# Minibinder design review: a SnoaL-like protein from Thalassotalea

The target was a SnoaL-like domain-containing protein from Thalassotalea.

Target sequence: MLVAADINALFKRYLAGFIQQNLAEVASCYQTPCTLTTPEEMQYIVDDAQLECTLLEIFSQLSVANVAEIKVPYGSFDTINTELALVCLHWQFIDQNQQTFAEFCAFYHIELTAQGKAKIRHVISHDLSELKHLSTTINFDNI

Starting binder: RRRRRFRIRRDVRKRLLRFFIRLYQNGILPKSFFLYAVLYDVDEDDADEEERRLRRRARRLYRRLKRRLQ

Folding the sequences together gives this model.
């Protein structure tokens, strides 16, 4: 049964993985096949190898941007049923001069797997103006 | 009202554009989290002439490579 603690643990691990540039930890948050979608393009990721390649590309782009800090100032979720949740995060990327260089929001479709693990199935990224305040706030303290 | 923009600073946009150009020249087409933001979701009034030139080149290389890999 998918409960609030599962969502909090998943996204704390996900954010920690990005902060530490830990590919395996970030990848462990996804269930393949999965999708990553922007307003112009849907990326369908069929297996773990393709997910790894995608994450390496994202990390490379963050390095090119000279990222120094990755923050999620706000996140919230709705539990849809015992196996499904919707999450919305505000992402903030800060450079080595302590200036924000990118901000946006992302929506996540979360499924409980047959093994009882909460995993990301779909990601949709939008402009920060689309940020939603869902029923329950995610606590990112101590990250 | 038009589509909202991902907010990426000009200096960072130029760095990413140069990086993407190098990848395209080496036959690599990343499925980029930032690709949309620097190629298409741009306020041209905030761009300087160097950025506009980089974007035109990047778009041309991107289209050519994407077609070849399809």
């Amino acid at each position: 049964m998918l409960v609030a603690a599962d969502i909090n643990a998943l996204f704390k691990r996900y954010l920690a993985g990005f902060i530490q540039q830990n590919l395996a930890e970030v990848a462990s948050c996804y269930q393949t096949p999965c999708t990553l979608t922007t307003p112009e393009e849907m990326q369908y990721i069929v297996d773990d190898a393709q997910l790894e390649c995608t994450l390496l590309e994202i990390f490379s782009q963050l390095s090119v941007a000279n990222v120094a800090e990755i923050k999620v100032p706000y996140g919230s979720f709705d539990t849809i049923n015992t196996e499904l949740a919707l999450v919305c995060l505000h992402w903030q990327f800060i450079d080595q001069n302590q200036q924000t260089f990118a901000e946006f929001c992302a929506f996540y479709h979360i499924e409980l797997t047959a093994q009882g693990k909460a995993k990301i199935r779909h990601v949709i990224s939008h402009d920060l103006s689309e940020l939603k305040h869902l029923s329950t706030t995610i606590n990112f303290d101590n990250i | 009202r038009r589509r909202r923009r991902f907010r990426i600073r000009r200096d960072v946009r130029k760095r990413l554009l140069r990086f993407f150009i190098r990848l395209y020249q080496n036959g690599i087409l990343p499925k980029s989290f930032f690709l949309y933001a620097v190629l298409y979701d741009v306020d041209e009034d905030d761009a300087d002439e160097e950025e506009r030139r980089l974007r035109r080149r990047a778009r041309r290389l991107y289209r050519r490579l994407k077609r070849r890999l399809q």

All structures and outcomes here were computed, and none was confirmed by experiment.

## The binder's N-terminal loop and helices

The first mutant was Arg9Val/Arg15Ala. In the binder's N-terminal loop, Arg9 had formed a salt bridge with target Asp95, lain against target Phe101 and paired backbones with it. Arg15, in the first helix, had hydrogen-bonded to the backbone of target Val64 and Ala65. Within the binder, this change sharply decreased predicted affinity. The mutant could not be placed reliably on the target. Neither short, nonpolar side chain could supply an arginine's polar bonds, which may explain the loss.

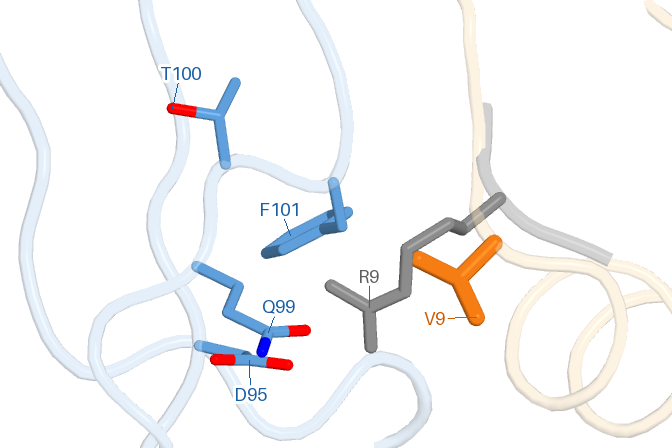
Arg9Val laid onto the earlier pose near target Asp95, Thr100 and Phe101, with the old side chain gray, the new one orange and target residues blue. Dashes in these pictures mark polar contacts in a single prediction; the description keeps to bonds found in a majority of the models.

Phe20Leu/Phe34Ile/Tyr36His altered both binder helices. Phe20 had rested on target Gln61, Phe34 on target Gln61 and Leu62, and Tyr36 on target Glu40. For this variant, predicted affinity declined. Its pose was uncertain, so shrinking three aromatic side chains at once was only a possible cause.

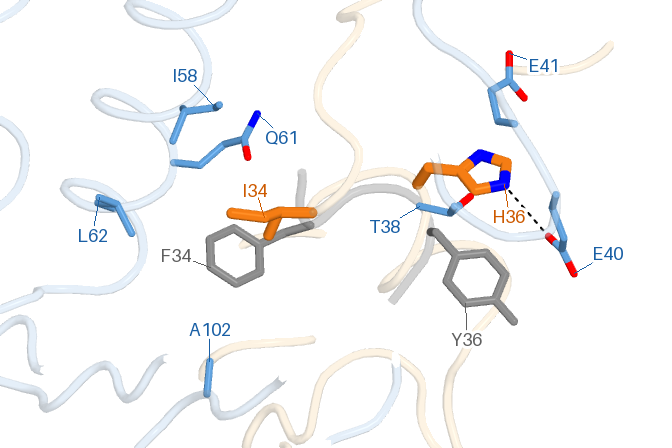
Tyr36His and Phe34Ile near target Glu40, Glu41, Gln61 and Leu62.

Leu16Tyr/Phe33Gln replaced a first-helix leucine lying against target Gln61 and Val64, and a second-helix ring touching target Phe104. With these replacements introduced, computed affinity fell steeply. No dependable pose emerged. Tyrosine may have crowded the target's helix, or glutamine may have been too polar for its Phe104.

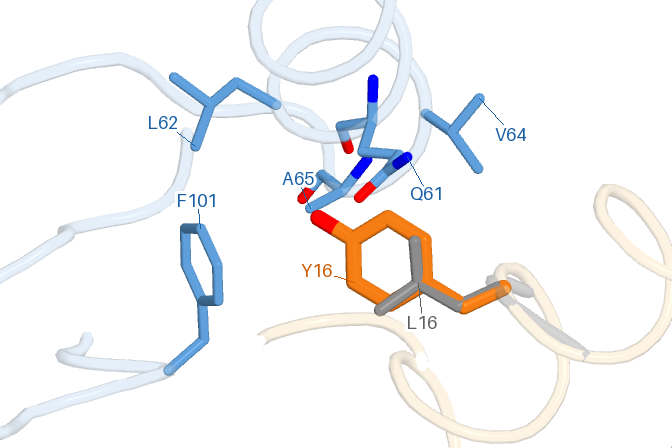
Leu16Tyr laid onto the earlier pose beside target Gln61, Val64 and Ala65.

Arg4Trp/Phe6Ile/Arg7Tyr reworked the N-terminal loop. Phe6 had contacted target Phe104, Ser125, His126 and Asp127, while Arg4 only brushed target Asp127 and Arg7 skimmed the target's Phe101–Glu103 strand and Leu128. Carrying these replacements, the binder was predicted to bind more strongly, and it became the baseline. Trp4 met target Pro39, Ile6 kept the contact with target Phe104, and Tyr7 lay along the strand, forming a backbone hydrogen bond with target Glu103. Closer strand pairing plausibly helped, though no replacement was tested alone.

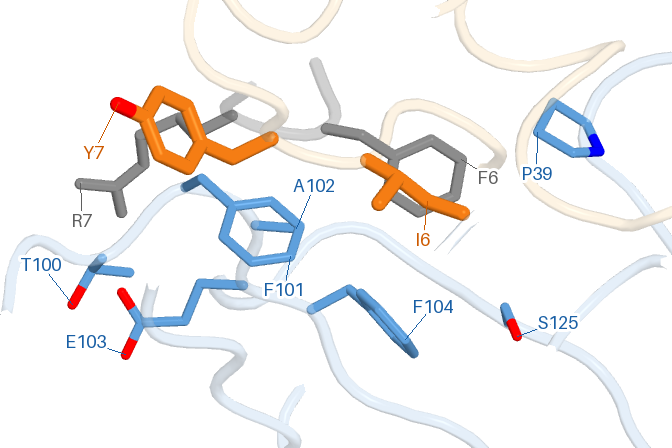
Phe6Ile and Arg7Tyr beside target Phe101, Ala102, Glu103 and Phe104.

Ile6Tyr/Arg9Ser/Pro30Lys came next. Ile6 had touched target Phe104, and Pro30, in the loop between the binder's helices, had touched target Glu57. Arg9 had held target Asp95 and Phe101 and by now also bonded to the backbone of target Thr100. The set amounted to a major downgrade in predicted binding. With no trustworthy pose, the cause stayed open, but serine could not have kept the salt bridge.

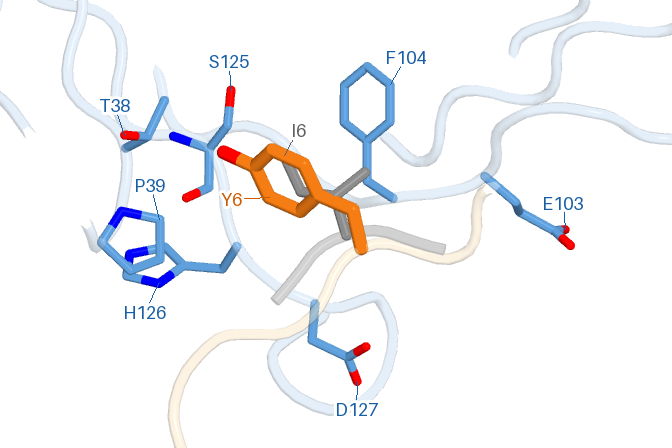
Ile6Tyr near target Phe104, Ser125, His126 and Asp127.

## Around target Glu41, Asp95 and Gln61

Tyr36Phe removed a hydroxyl from a second-helix residue that had leaned on target Glu40 and Glu41 and hydrogen-bonded to the latter. The change did not appreciably alter the binder's predicted affinity, and the baseline stayed. Phe36 still touched both glutamates, suggesting that the hydrogen bond was worth little.

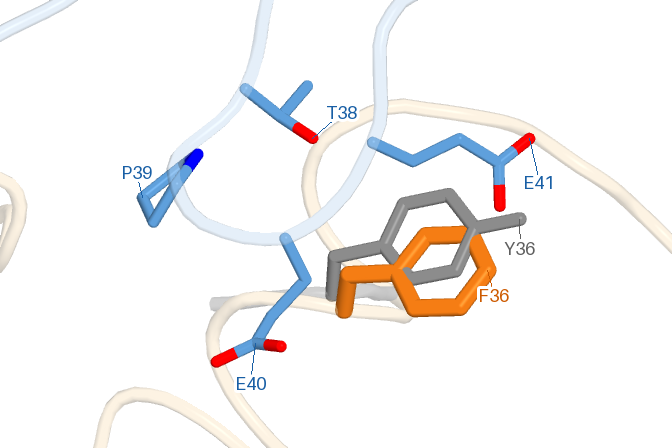
Tyr36Phe beside target Glu40 and Glu41.

Arg9His changed only the loop residue that had linked the binder to target Asp95, Thr100 and Phe101. For this variant, modelled affinity declined severely. The binder no longer had a well-defined position on the target. Histidine is shorter than arginine and mostly uncharged at neutral pH, so this site probably needed arginine's reach, its charge or both.

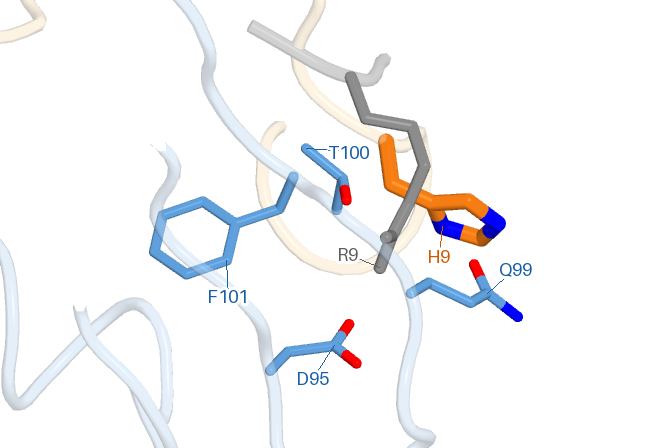
Arg9His near target Asp95, Thr100 and Phe101.

Lys31Arg sat in the connecting loop, where lysine had bonded to target Glu57 through its backbone. With arginine introduced, predicted affinity held steady, and the replacement was not kept. Arg31 preserved that bond and added a salt bridge with target Glu41. Water may have competed well enough for these charges to cancel any benefit.

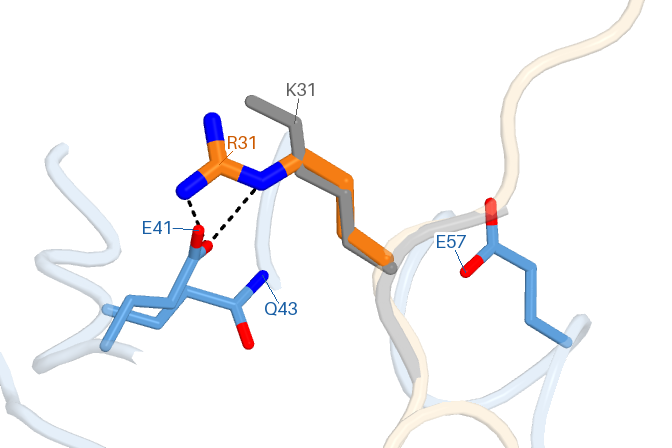
Lys31Arg near target Glu41, Gln43 and Glu57.

Phe34Asp put a charge in the second helix, where the ring had contacted target Gln61 and Leu62 and the backbone had bonded to Gln61. Carrying it, the binder was predicted to be about as strong as the baseline, which was retained. Asp34 only grazed target Gln61, and binder Phe33 traded target Phe104 and Ser125 for Leu36. The contacts did not explain this tolerance well, but the ring at 34 appeared dispensable in this pose.

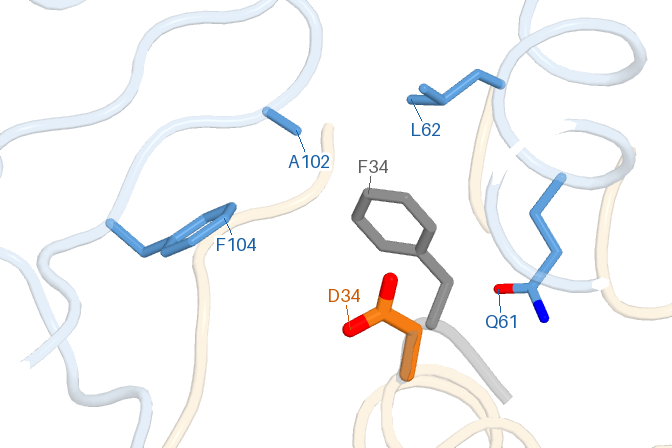
Phe34Asp near target Gln61, Leu62 and Phe104.

Phe20Gln replaced the first-helix ring resting on target Gln61. It counted as neutral for predicted binding and was not adopted. Gln20 made no lasting contact, but binder Phe34 reached target Phe93 and Phe104, and binder Leu35 met target Gln61. These gains may have offset the loss.

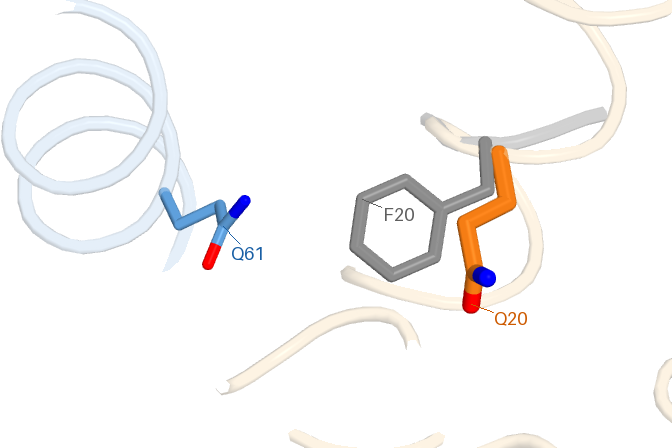
Phe20Gln beside target Gln61.

## The target's Pro39 loop and Phe101 strand

Trp4Gly/Tyr40Lys removed two rings. Trp4, in the N-terminal loop, had lain on target Pro39, and Tyr40, in the second helix, on target Glu40. The change increased the binder's predicted affinity and set a new baseline. Gly4 made only glancing contact with target Pro39 and Asp127, as did Lys40 with target Glu41, and binder Tyr36 lost its hydrogen bond to that glutamate. These contacts offered no clear explanation, although a freer loop or a positive charge near the target's glutamates could have helped.

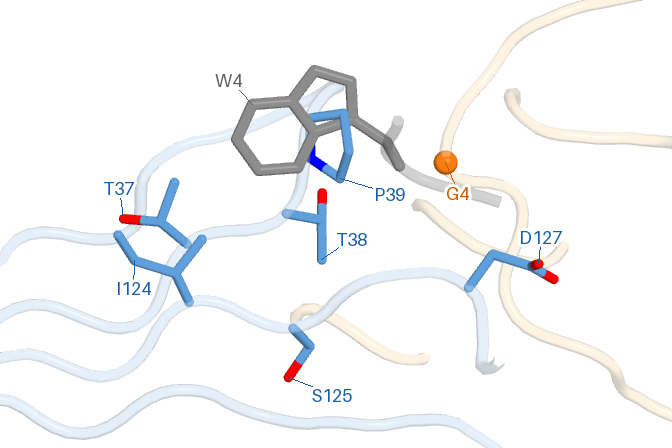
Trp4Gly near target Pro39, Ser125 and Asp127.

Ile8Val trimmed a loop residue that had only skimmed target Phe101 and Ala102. For this variant, computed affinity improved, and it was carried forward. Val8 was just as peripheral, but binder Ile6 gained target His126, and binder Ser32 exchanged a hydrogen bond with target Gln61 for bonds with Gln43 and Glu57. Some contacts of binder Phe33 and Phe34 lapsed. The benefit was probably indirect, through a small change in how the binder sat.

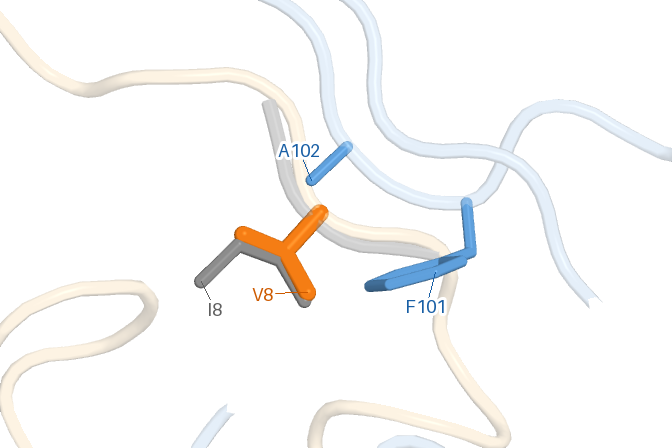
Ile8Val beside target Phe101 and Ala102.

## The binder's connecting loop and flanking helices

Ser32Ala/Phe34Tyr/Lys40Arg spanned the connecting loop and second helix. Ser32 had hydrogen-bonded to target Gln43, Glu57 and Gln61. Phe34 had by then settled among target Ile58, Leu62, Phe93 and Phe104, and Lys40 had touched target Glu40 and bonded to its backbone. With these replacements introduced, predicted affinity fell, and the baseline stood. The pose shifted: Ala32 lost steady contact, Tyr34 moved to target Thr54 and Glu57, and Arg40 formed a salt bridge with target Glu41. Removing serine's hydroxyl and adding one in a nonpolar pocket may both have been costly.

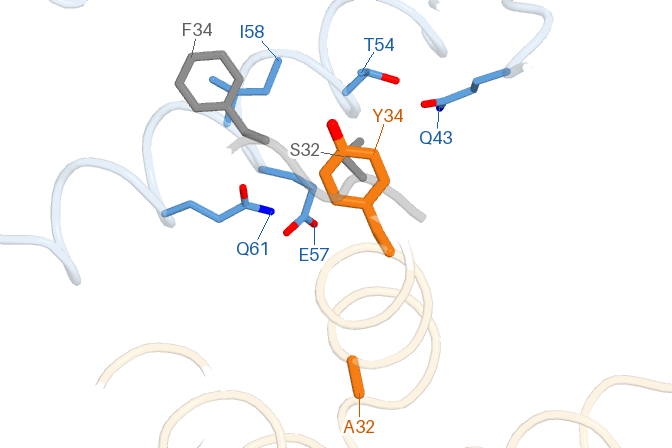
Phe34Tyr and Ser32Ala near target Gln43, Thr54, Glu57 and Gln61, with the old binder laid onto the new pose.

Leu23Gln/Lys31Phe/Phe33Pro changed the same region. Leu23, in the first helix, had made no stable contact, Lys31 had bonded to target Glu57 through its backbone, and Phe33 had rested on target Glu41. Carrying these replacements, the binder was expected to bind more tightly, and it took over as the baseline. In a shifted pose, Phe31 spread across target Leu36, Thr37, Thr38, Glu41, Met42 and Gln43. Pro33 met target Phe104 and Ser125, and Gln23 hydrogen-bonded to target Glu57. The ring may have buried strand surface that lysine and arginine had not, and proline may have steadied the start of the second helix, but their shares could not be separated.

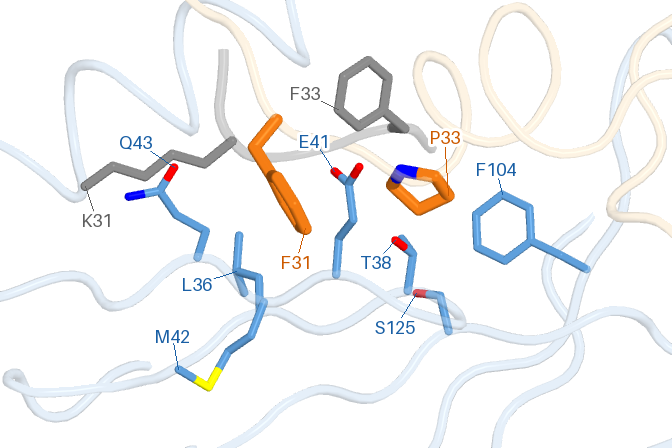
Lys31Phe and Phe33Pro near target Leu36, Thr38, Met42, Phe104 and Ser125, with the old binder laid onto the new pose.

Arg9Met/Leu16Met/Phe20Met replaced the arginine bound to target Asp95, Thr100 and Phe101, along with two first-helix residues touching target Gln61. This was a large downgrade in modelled binding. The binder shifted, and Met9 kept only side-chain packing against target Phe101. Met16 touched target Gln61 and Val64, while Met20 disengaged. Given the histidine result, losing Arg9 was the likeliest cause, and a long side chain alone seemed insufficient.

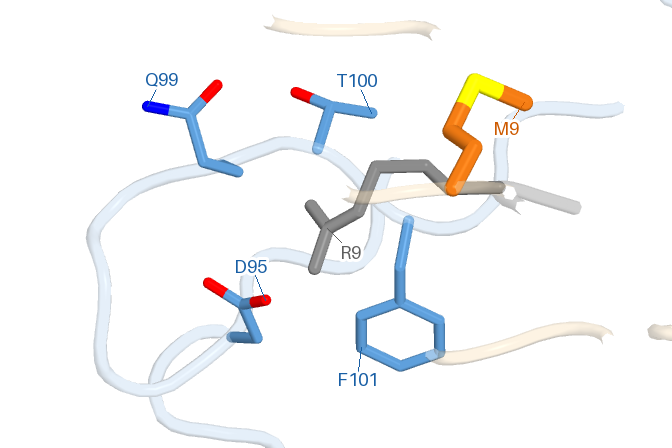
Arg9Met near target Asp95, Thr100 and Phe101.

Leu16Arg/Phe34Val/Tyr36Leu involved both helices. Leu16 had contacted target Gln61, Phe34 had nestled among target Gln61, Leu62, Phe93, Ala102 and Phe104, and Tyr36 had lain on target Thr38 and Pro39. The change greatly decreased the binder's predicted affinity. In the altered pose, Arg16 hardly engaged the target, Val34 reached only target Phe104, and Leu36 had no consistent partner. Poorer packing at all three sites probably contributed.

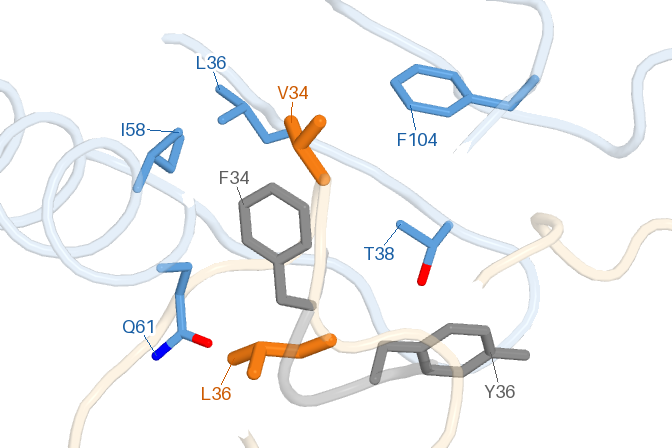
Phe34Val and Tyr36Leu near target Thr38, Gln61 and Phe104, with the old binder laid onto the new pose.

Val8His/Phe34Gln changed the loop residue at the edge of target Phe101 and Ala102, and the ring in the pocket around target Leu62, Phe93 and Phe104. For this variant, predicted affinity dropped sharply. His8 remained peripheral, Gln34 only brushed target Ile58 and Gln61, and the pose moved. Phe34 may have mattered more once it sat deeper than it had when aspartate was tolerated. His8 could also have been responsible, since even trimming that position had changed the outcome.

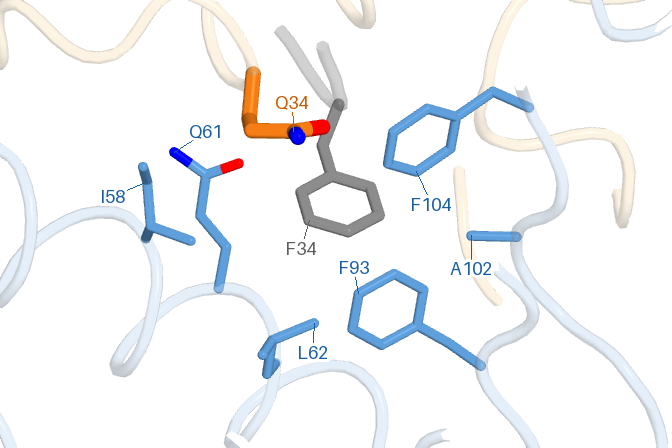
Phe34Gln near target Gln61, Leu62, Phe93 and Phe104.

## The resulting design

The best design carried Arg4Gly/Phe6Ile/Arg7Tyr/Ile8Val/Leu23Gln/Lys31Phe/Phe33Pro/Tyr40Lys. It was predicted to bind far better than the starting binder, with a confidently modelled interface.

Final binder: RRRGRIYVRRDVRKRLLRFFIRQYQNGILPFSPFLYAVLKDVDEDDADEEERRLRRRARRLYRRLKRRLQ

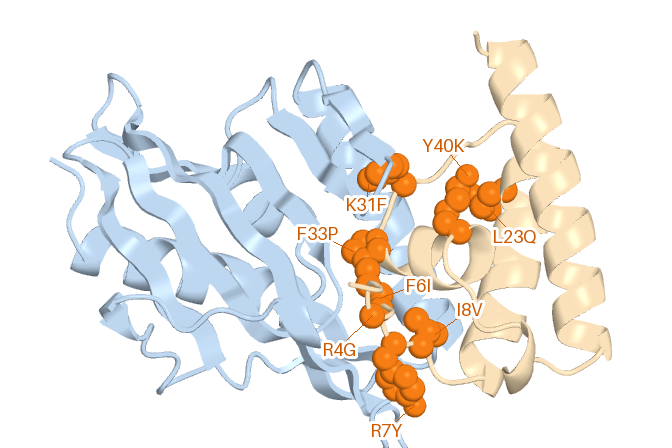
The final complex, with the target pale blue, the binder pale orange and side chains that differ from the start as orange spheres.

## What the target wants

The predictions most clearly favored arginine at binder position 9, reaching target Asp95 and lying on Phe101. Every mutant that replaced it fared far worse, including one with no other change. Nearby, they favored Tyr7 along the target's Phe101–Glu103 strand, Ile6 against its Phe104 and the smaller valine at position 8.

In the middle of the interface, the favored arrangement put binder Phe31 across the target's Leu36–Gln43 segment, Pro33 against target Phe104, and Phe34 in the pocket formed by target Leu62, Phe93 and Phe104. Binder Leu16 and Phe19 covered the target helix around Gln61, while the small, neutral polar side chains of Ser32 and Gln23 bonded to target Gln61 and Glu57. Most of this support came from combined replacements and modelled contacts.

The predictions argued against giving up Arg9 and, less firmly, against replacing Leu16 or putting a smaller or more polar residue at 34 once that ring was seated in its pocket. In the poses tested, the ring at binder position 20 and the hydroxyl at 36 were dispensable, and an added salt bridge from position 31 to target Glu41 brought no predicted gain.